# Mutating a nanobody against a Priestia immunity protein

The target is a contact-dependent growth inhibition system immunity protein from Priestia, possibly a single domain of it: MLEGKFERLRNFLLAYFNQDMESPEGALQEYIEENSEGAISTTLAQINTFLHEDLTEQVKEQFIEDNCDLYFPALELTPVEWLKQVQAELKSTLG

The starting nanobody, numbered sequentially along its chain: QVQLQESGGGLVQAGGSLRLSCAASGRAFSSYVMGWFRQAPGKEREFVTAINSDGDRTNYADSVKGRFTISRDNAKNTAYLQMNSLKPEDTAVYYCAGKLFSVRMRPENVLYWGQGTQVTVSS

Folding the sequences together gives this model.
């Protein structure tokens, strides 16, 4: 099942992008500051696998929305477009 | 979807100044890191500068530090590039760019591109 296969991604989204975050930028920075490079690399690997999974965009977007408290229309982005930005930022941090 | 439109390009003599503007559509501008890239004929598109969403962090390419200044006005959904002490090697098409999170912009992590504005610096 998606939630079992992508449990690290699910937990990352629930822990950092919940109702208590002050901003998405701050939440991501907090994750980066609180976690080792090894932990970040493991989360990034799961994001990479998820984005390449042979699923419809609707299914991927529902998974992100179910585990993330962001209101994506306010960013004028889809959930998948947003997660690609998270991916790019984590890559930048590890590089 | 955010749309970006540059303006302010033109012909200027070496040593002169230009100010570029980048107007954004929609209501999400204040959430985005904004930046500028440029592309000279036959060359790869290169990073010039970026400014974070609230304006308190910037990043500049070494070739433009001290000469170019990025700014933004979130109330007007507009980013600006003040270009001073222009050189012929600054001649390029300048592109506005938008992304989320940090000012570490590369072409592959840009979400939105403008259509470009030509800057020509004559000697």
């Amino acid at each position: 099942m998606l939630e079992g296969k992508f449990e690290r991604l699910r937990n990352f989204l629930l822990a950092y992008f919940n109702q208590d975050m002050e901003s998405p930028e701050g939440a991501l920075q907090e994750y980066i500051e609180e976690n080792s490079e090894g932990a970040i690399s493991t989360t990034l690997a799961q994001i990479n696998t998820f984005l390449h999974e042979d699923l419809t965009e609707q299914v991927k977007e529902q998974f992100i929305e179910d585990n993330c408290d962001l209101y994506f229309p306010a960013l004028e982005l889809t959930p998948v477009e947003w997660l690609k930005q998270v991916q790019a930022e984590l890559k930048s941090t590890l590089g | 979807q955010v749309q970006l439109q540059e303006s302010g390009g033109g012909l200027v003599q070496a040593g002169g100044s230009l100010r570029l503007s980048c107007a954004a559509s929609g209501r999400a501008f204040s959430s985005y890191v904004m930046g500028w890239f440029r592309q000279a004929p036959g060359k790869e598109r290169e990073f010039v500068t970026a400014i974070n969403s609230d304006g308190d962090r910037t990043n500049y390419a070494d070739s433009v530090k001290g000469r170019f200044t990025i700014s933004r006005d979130n109330a007007k959904n507009t980013a600006y590039l003040q270009m001073n002490s222009l050189k012929p090697e600054d001649t390029a098409v300048y592109y506005c760019a938008g992304k989320l999170f940090s000012v570490r912009m590369r072409p592959e992590n840009v979400l939105y591109w403008g259509q470009g504005t030509q800057v020509t610096v004559s000697s």

All structures here are computed, and each outcome reflects a prediction about the interface rather than a measured affinity.

## L100N

In the starting design, our first reference, CDR3 residue Leu100 rests against the target's Leu77 and Gln85 and hydrogen-bonds to Gln85 through its backbone. What happens when it becomes asparagine?

The design ranks far lower, and the model cannot place it reliably on the target. Asparagine is close to leucine in size but polar, so the loss probably reflects a need for nonpolar contact with the target's Leu77.

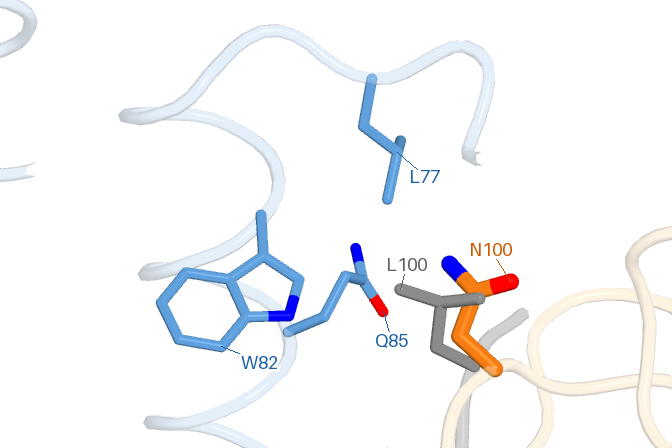
L100N near the target's Leu77, Trp82 and Gln85, with the old side chain gray, the new one orange and target residues blue. Only one of the repeated predictions is pictured each time, with dashes for its possible hydrogen bonds; the text goes by what most predictions agree on, which may be fewer bonds.

## Y32E + L100E

Tyr32 in CDR1 hydrogen-bonds to the backbone of the target's Leu75, while the binder's Leu100 lies against target Leu77 and Gln85. How does glutamate fare at both positions?

The pair is predicted to weaken binding greatly, and no dependable binding mode emerges. Glutamate cannot donate tyrosine's hydrogen bond, and both mutations bring negative charge toward leucines near the target's acidic Glu76. Either could be responsible.

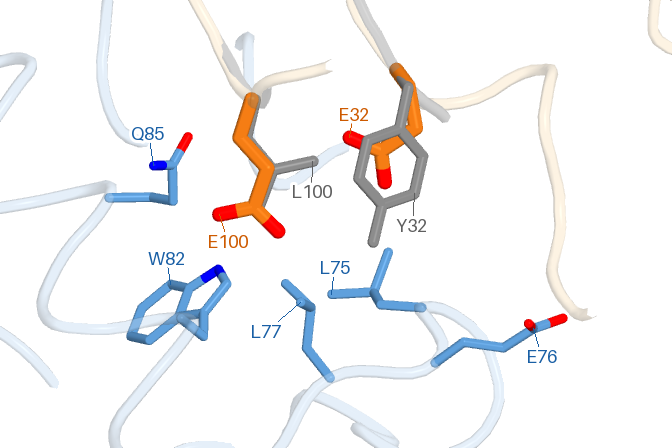
Y32E + L100E laid onto the reference pose, with target Leu75, Glu76, Leu77 and Gln85.

## S102Y + N109L

In CDR3, Ser102 hydrogen-bonds to the target's Glu89 through both side chain and backbone, and Asn109 makes a backbone hydrogen bond to target Gln85. What do larger, more hydrophobic residues do here?

By the model, this design is much less likely to bind, and its position on the target is uncertain. Tyrosine may be too long to reproduce serine's bond, or leucine may disturb the loop. The two effects cannot be separated.

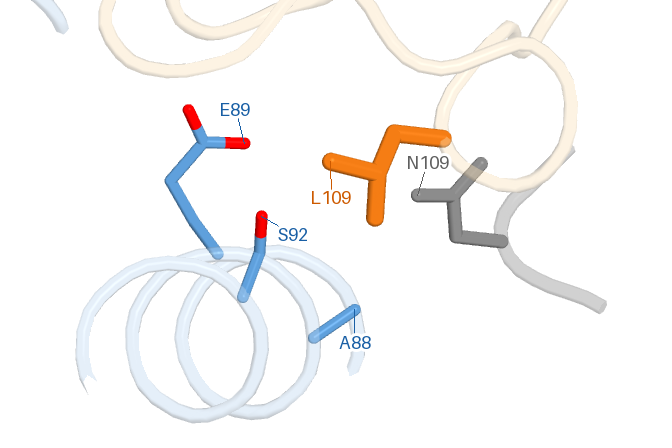
N109L beside the target's Ala88, Glu89 and Ser92.

## S31G

Ser31 in CDR1 only grazes the target's Leu75. What follows from removing its side chain?

The design falls far below the reference and has no convincing placement. So faint a contact does not explain the drop. Glycine allows more backbone shapes, and may loosen the loop just before the binder's Tyr32.

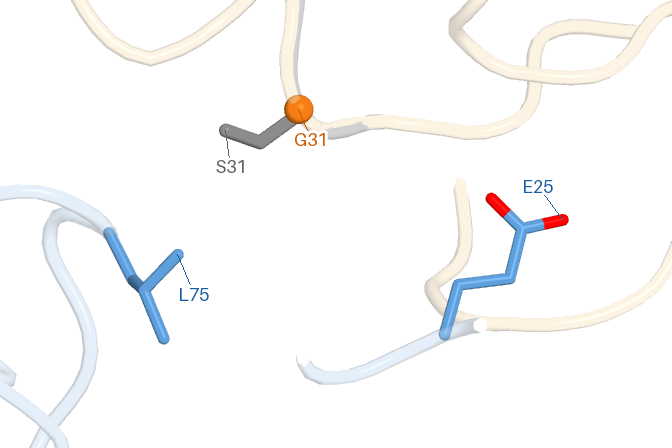
S31G with the target's Glu25 and Leu75.

## A28S + N109D

Ala28 in CDR1 sits against the target's Leu75 and Glu76, and Asn109 in CDR3 bonds to target Gln85 through its backbone. How does the design respond to a hydroxyl at the first position and a negative charge at the second?

It ranks higher and becomes the reference, so both mutations carry forward. Ser28 keeps alanine's contacts and adds hydrogen bonds to the target's Leu75 backbone and to Glu76, which it engages through side chain and backbone. Asp109 retains its bond to Gln85 and now touches target Ala88. A small hydrogen-bond donor plausibly suits this acidic target loop, but the gain belongs to the pair.

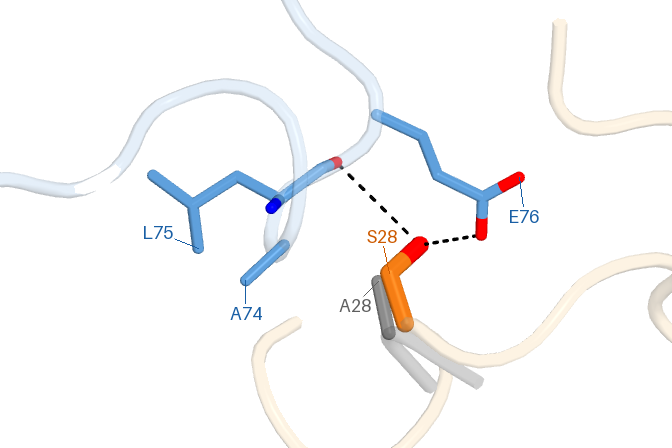
A28S beside the target's Ala74, Leu75 and Glu76.

## R27F + L100F

Arg27 in CDR1 makes a backbone hydrogen bond to the target's Glu76, and the binder's Leu100 covers target Leu77 and Gln85. What if both become phenylalanine?

Predicted binding is far weaker, with no trustworthy arrangement of the complex. The ring at 100 is nonpolar but may be the wrong shape, while losing Arg27 removes a positive charge near Glu76. Neither mutation can be singled out.

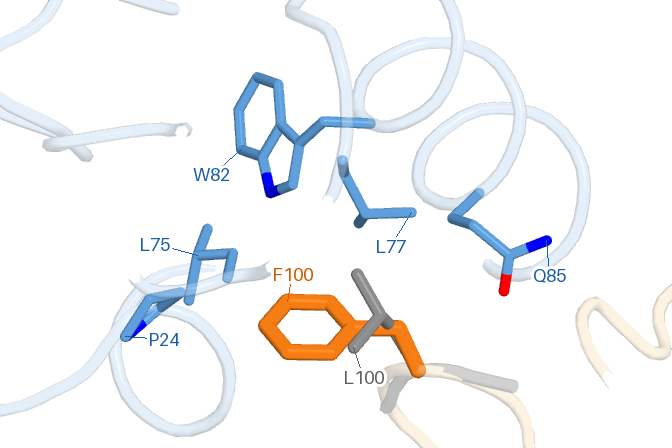
L100F among the target's Pro24, Leu75, Leu77, Trp82 and Gln85.

## L100Q + F101N

Next to the binder's Leu100, which meets target Leu77 and Gln85, Phe101 nestles among the target's Pro24, Glu25, Leu28, Trp82, Gln85, Val86 and Glu89. How do amide side chains perform at these two CDR3 positions?

The design ranks far lower, and the model finds no clear way to dock it. Burying amides costs their hydrogen bonds to water, and asparagine fills much less space than a ring. Together the mutations probably strip the interface of its hydrophobic center.

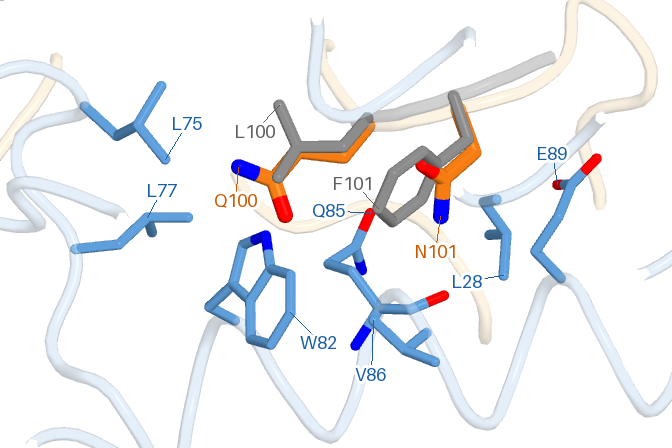
L100Q + F101N laid onto the reference pose, with target Leu28, Leu77, Trp82, Gln85 and Val86.

## L111A

Leu111, late in CDR3, leans on the target's Leu77 and Gln85. What does trimming it to alanine do?

The mutation is predicted to strengthen binding, and it joins the reference. Ala111 only brushes those two residues, and the binder's Phe101 loses its contact with target Trp82. Lost contacts do not account for a gain. Perhaps the smaller side chain lets neighboring residues settle more comfortably around Leu77.

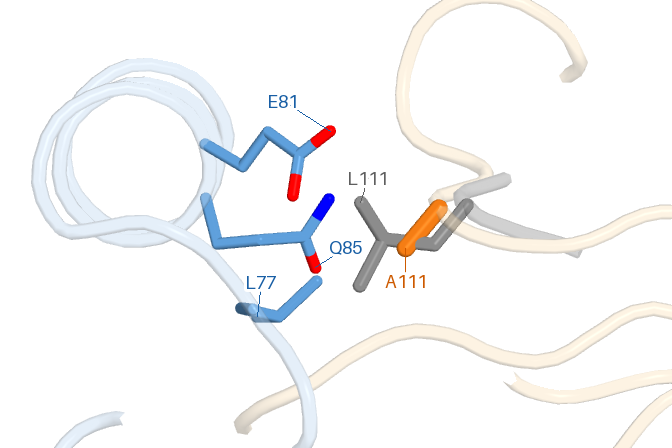
L111A near the target's Leu77, Glu81 and Gln85.

## R104S

Arg104 in CDR3 forms a salt bridge with the target's Glu89 and a hydrogen bond with its Ser92. How does serine compare?

The model finds this design far less likely to bind and cannot settle on an orientation for it. Serine has neither arginine's charge nor its reach, which suggests that these links to the target's last helix help hold CDR3 in place.

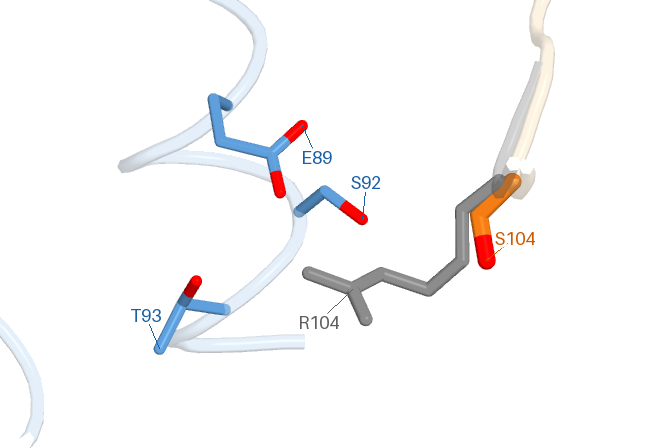
R104S laid onto the reference pose, with target Glu89, Ser92 and Thr93.

## Y32M

The binder's Tyr32 now both hydrogen-bonds to the backbone of target Leu75 and lies against target Leu77. What happens with methionine in its place?

The design drops far down the ranking. Met32 makes no lasting contact with the target. Although hydrophobic, methionine is flexible and has no hydroxyl, so the position seems to need tyrosine's rigid ring, its hydrogen bond, or both.

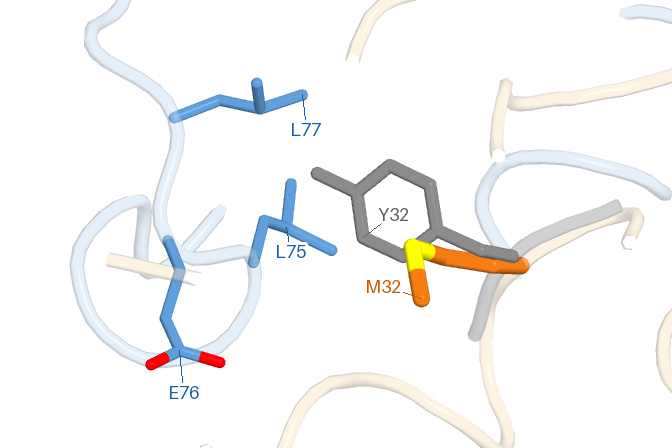
Y32M beside the target's Leu75, Glu76 and Leu77.

## S102K

The binder's Ser102 hydrogen-bonds to the target's Glu89. What is the effect of offering that glutamate a lysine?

Binding is predicted to weaken sharply, and the placement becomes unreliable. Opposite charges help only when the geometry fits, and target Glu89 already pairs with the binder's Lys99 and Arg104. A long side chain may crowd this spot, which would also fit the earlier design with tyrosine here.

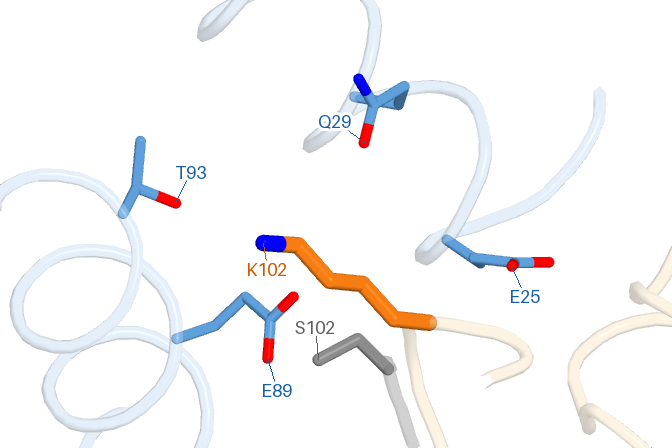
S102K with the target's Glu25, Gln29, Glu89 and Thr93.

## S28G + A111L

The binder's Ser28 touches target Leu75 and Glu76 and hydrogen-bonds to Glu76, while its Ala111 skims target Leu77 and Gln85. What comes of shrinking the first and restoring leucine at the second?

This design ranks far lower. Gly28 loses serine's bonds and only grazes target Ala74, while Leu111 again presses on Leu77 and Gln85. Elsewhere, the binder's Arg27 gains contact with target Glu76, its Ser53 bonds to target Glu25, and its Phe101 regains target Trp82, but its Tyr32 leaves target Leu77.

Leucine at 111 has already ranked below alanine, and a weaker hold by CDR1 probably adds to that cost. New contacts alone do not make a design rank higher.

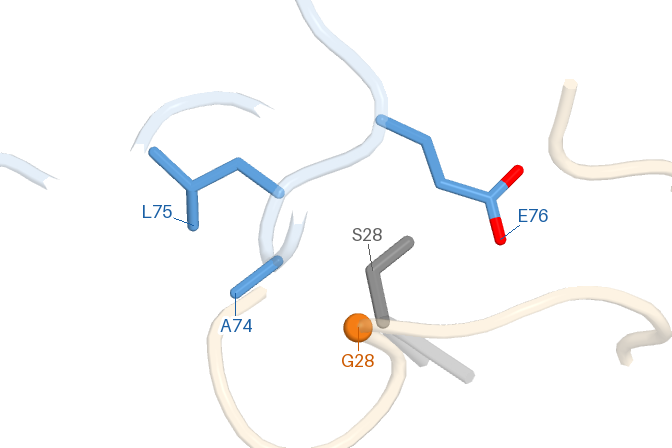
S28G near the target's Ala74, Leu75 and Glu76.

## F101Y

The binder's Phe101 sits among the target's Glu25, Leu28, Gln85, Val86 and Glu89. What does adding a hydroxyl to its ring change?

By the model, the design is less likely to bind, though the drop is not drastic. Tyr101 keeps those contacts and adds a hydrogen bond to target Trp82. That bond may not repay the cost of taking a hydroxyl out of water and fitting it into a partly nonpolar pocket.

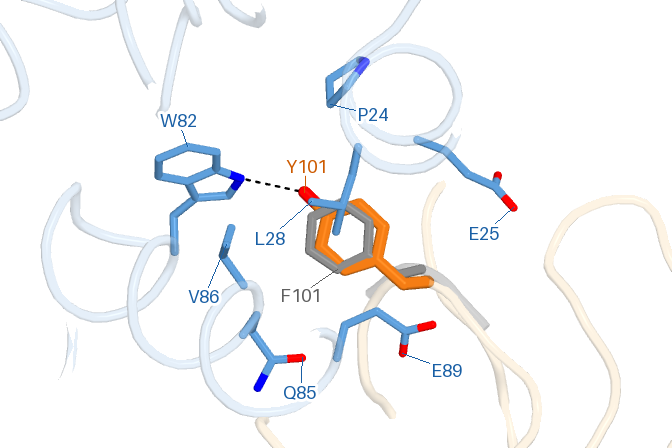
F101Y among the target's Glu25, Leu28, Trp82, Gln85, Val86 and Glu89.

## S28D + A111R

The binder's Ser28 contacts target Leu75 and bonds to target Glu76, and its Ala111 lightly touches target Leu77 and Gln85. How do charged residues fare at these positions?

The design lands far below the reference, without a credible binding mode. Aspartate could repel the target's Glu76, and arginine brings bulk where a smaller residue has ranked higher. Either or both may be at fault.

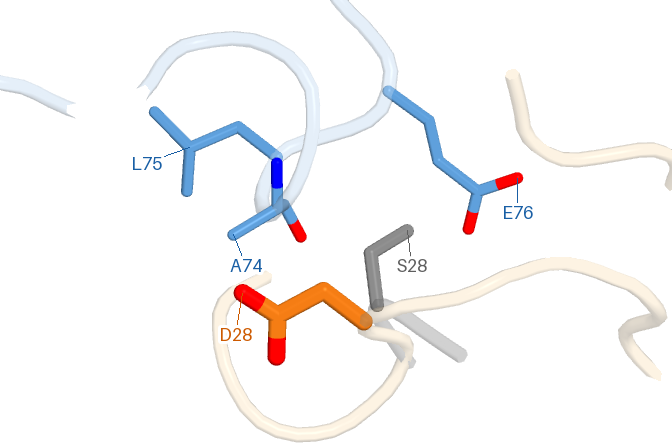
S28D laid onto the reference pose, with target Ala74, Leu75 and Glu76.

## Y32T + R104S

The binder's Tyr32 engages target Leu77 and the Leu75 backbone, and its Arg104 links to target Glu89 and Ser92. What happens when both become short hydroxyl-bearing residues?

The pair is predicted to weaken binding severely, leaving the complex poorly defined. R104S alone causes a large drop, so little can be learned about threonine, although it is probably too short to reproduce tyrosine's bond.

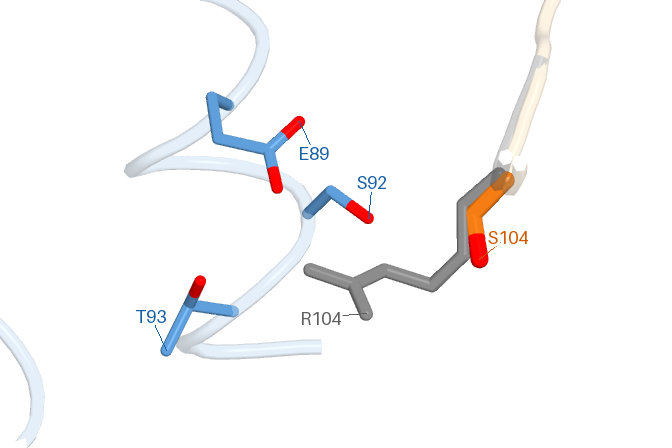
R104S laid onto the reference pose, beside target Glu89, Ser92 and Thr93.

## L100E

The binder's Leu100 still rests on target Leu77 and Gln85, with its backbone bonded to Gln85. What does glutamate do here on its own?

The design ranks far lower and cannot be positioned with confidence. Burying a charge against leucine is probably too costly. Every design that replaces Leu100 fares poorly, though only asparagine and glutamate are tested alone.

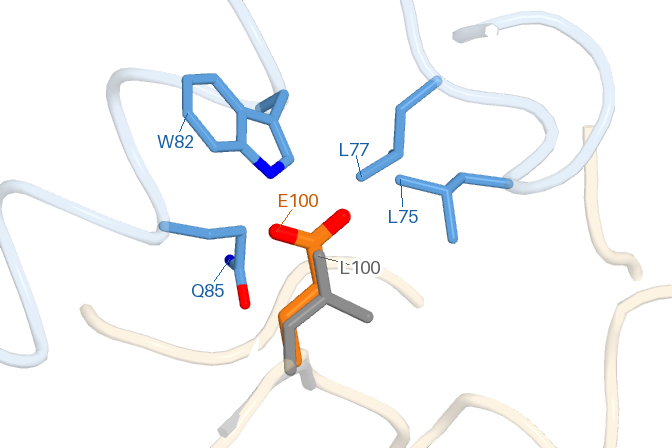
L100E laid onto the reference pose, with target Leu75, Leu77, Trp82 and Gln85.

## D54S

Asp54 in CDR2 has no persistent contact with the target. What does changing it to serine do?

The model finds the design more likely to bind, and it becomes the reference. Ser54 makes no persistent contact either, so the contacts offer no explanation. Removing a negative charge may ease long-range repulsion from this acidic target, or it may subtly reshape CDR2.

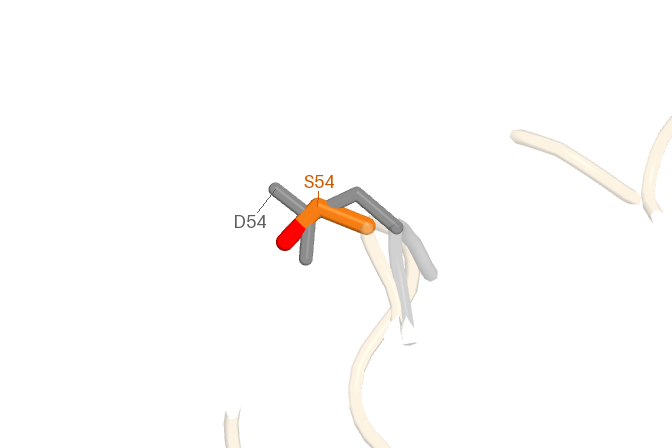
D54S, with no target residue close enough to be drawn.

## The resulting design

The best design carries A28S + D54S + N109D + L111A. It ranks far above the start, and its interface is predicted with confidence.

Its sequence is: QVQLQESGGGLVQAGGSLRLSCAASGRSFSSYVMGWFRQAPGKEREFVTAINSSGDRTNYADSVKGRFTISRDNAKNTAYLQMNSLKPEDTAVYYCAGKLFSVRMRPEDVAYWGQGTQVTVSS

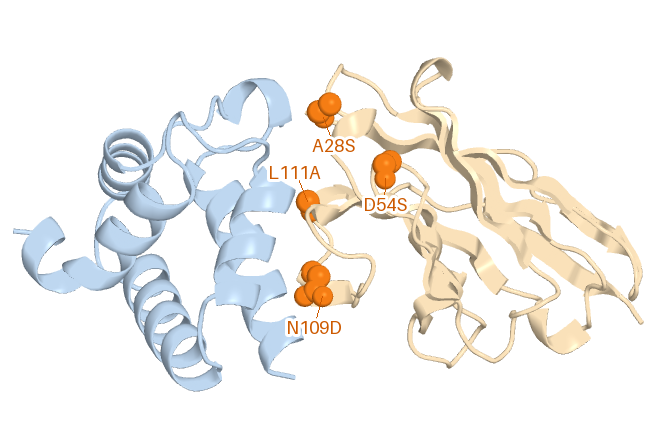
The final complex, with the target pale blue, the binder pale orange and the side chains that differ from the start as orange spheres.

## What this target wants from a binder

The predictions favor a hydrophobic center in CDR3: Leu100 against the target's Leu77 and Gln85, and Phe101 between the helices bearing target Leu28 and Val86. Beside it, they favor the long, positive Arg104, which reaches target Glu89, Ser92 and Thr93, and the small Ser102, which also bonds to Glu89. The binder's Lys99 pairs with that glutamate too, but is never varied.

Along the target's Leu75 to Leu77 stretch, the model prefers Tyr32 in CDR1, with its ring and hydroxyl. The binder's Val2, Arg27 and Tyr112 also contact target Glu76. Ser28 and Asp109 are favored as a pair, while alanine outranks leucine at binder position 111 and serine outranks aspartate at 54.

In the binder, the predictions argue against polar or charged residues at 100, an added hydroxyl at 101, long side chains at 102, and losing Tyr32 or Arg104. They also discourage glycine in CDR1, even where the residue it replaces hardly meets the target.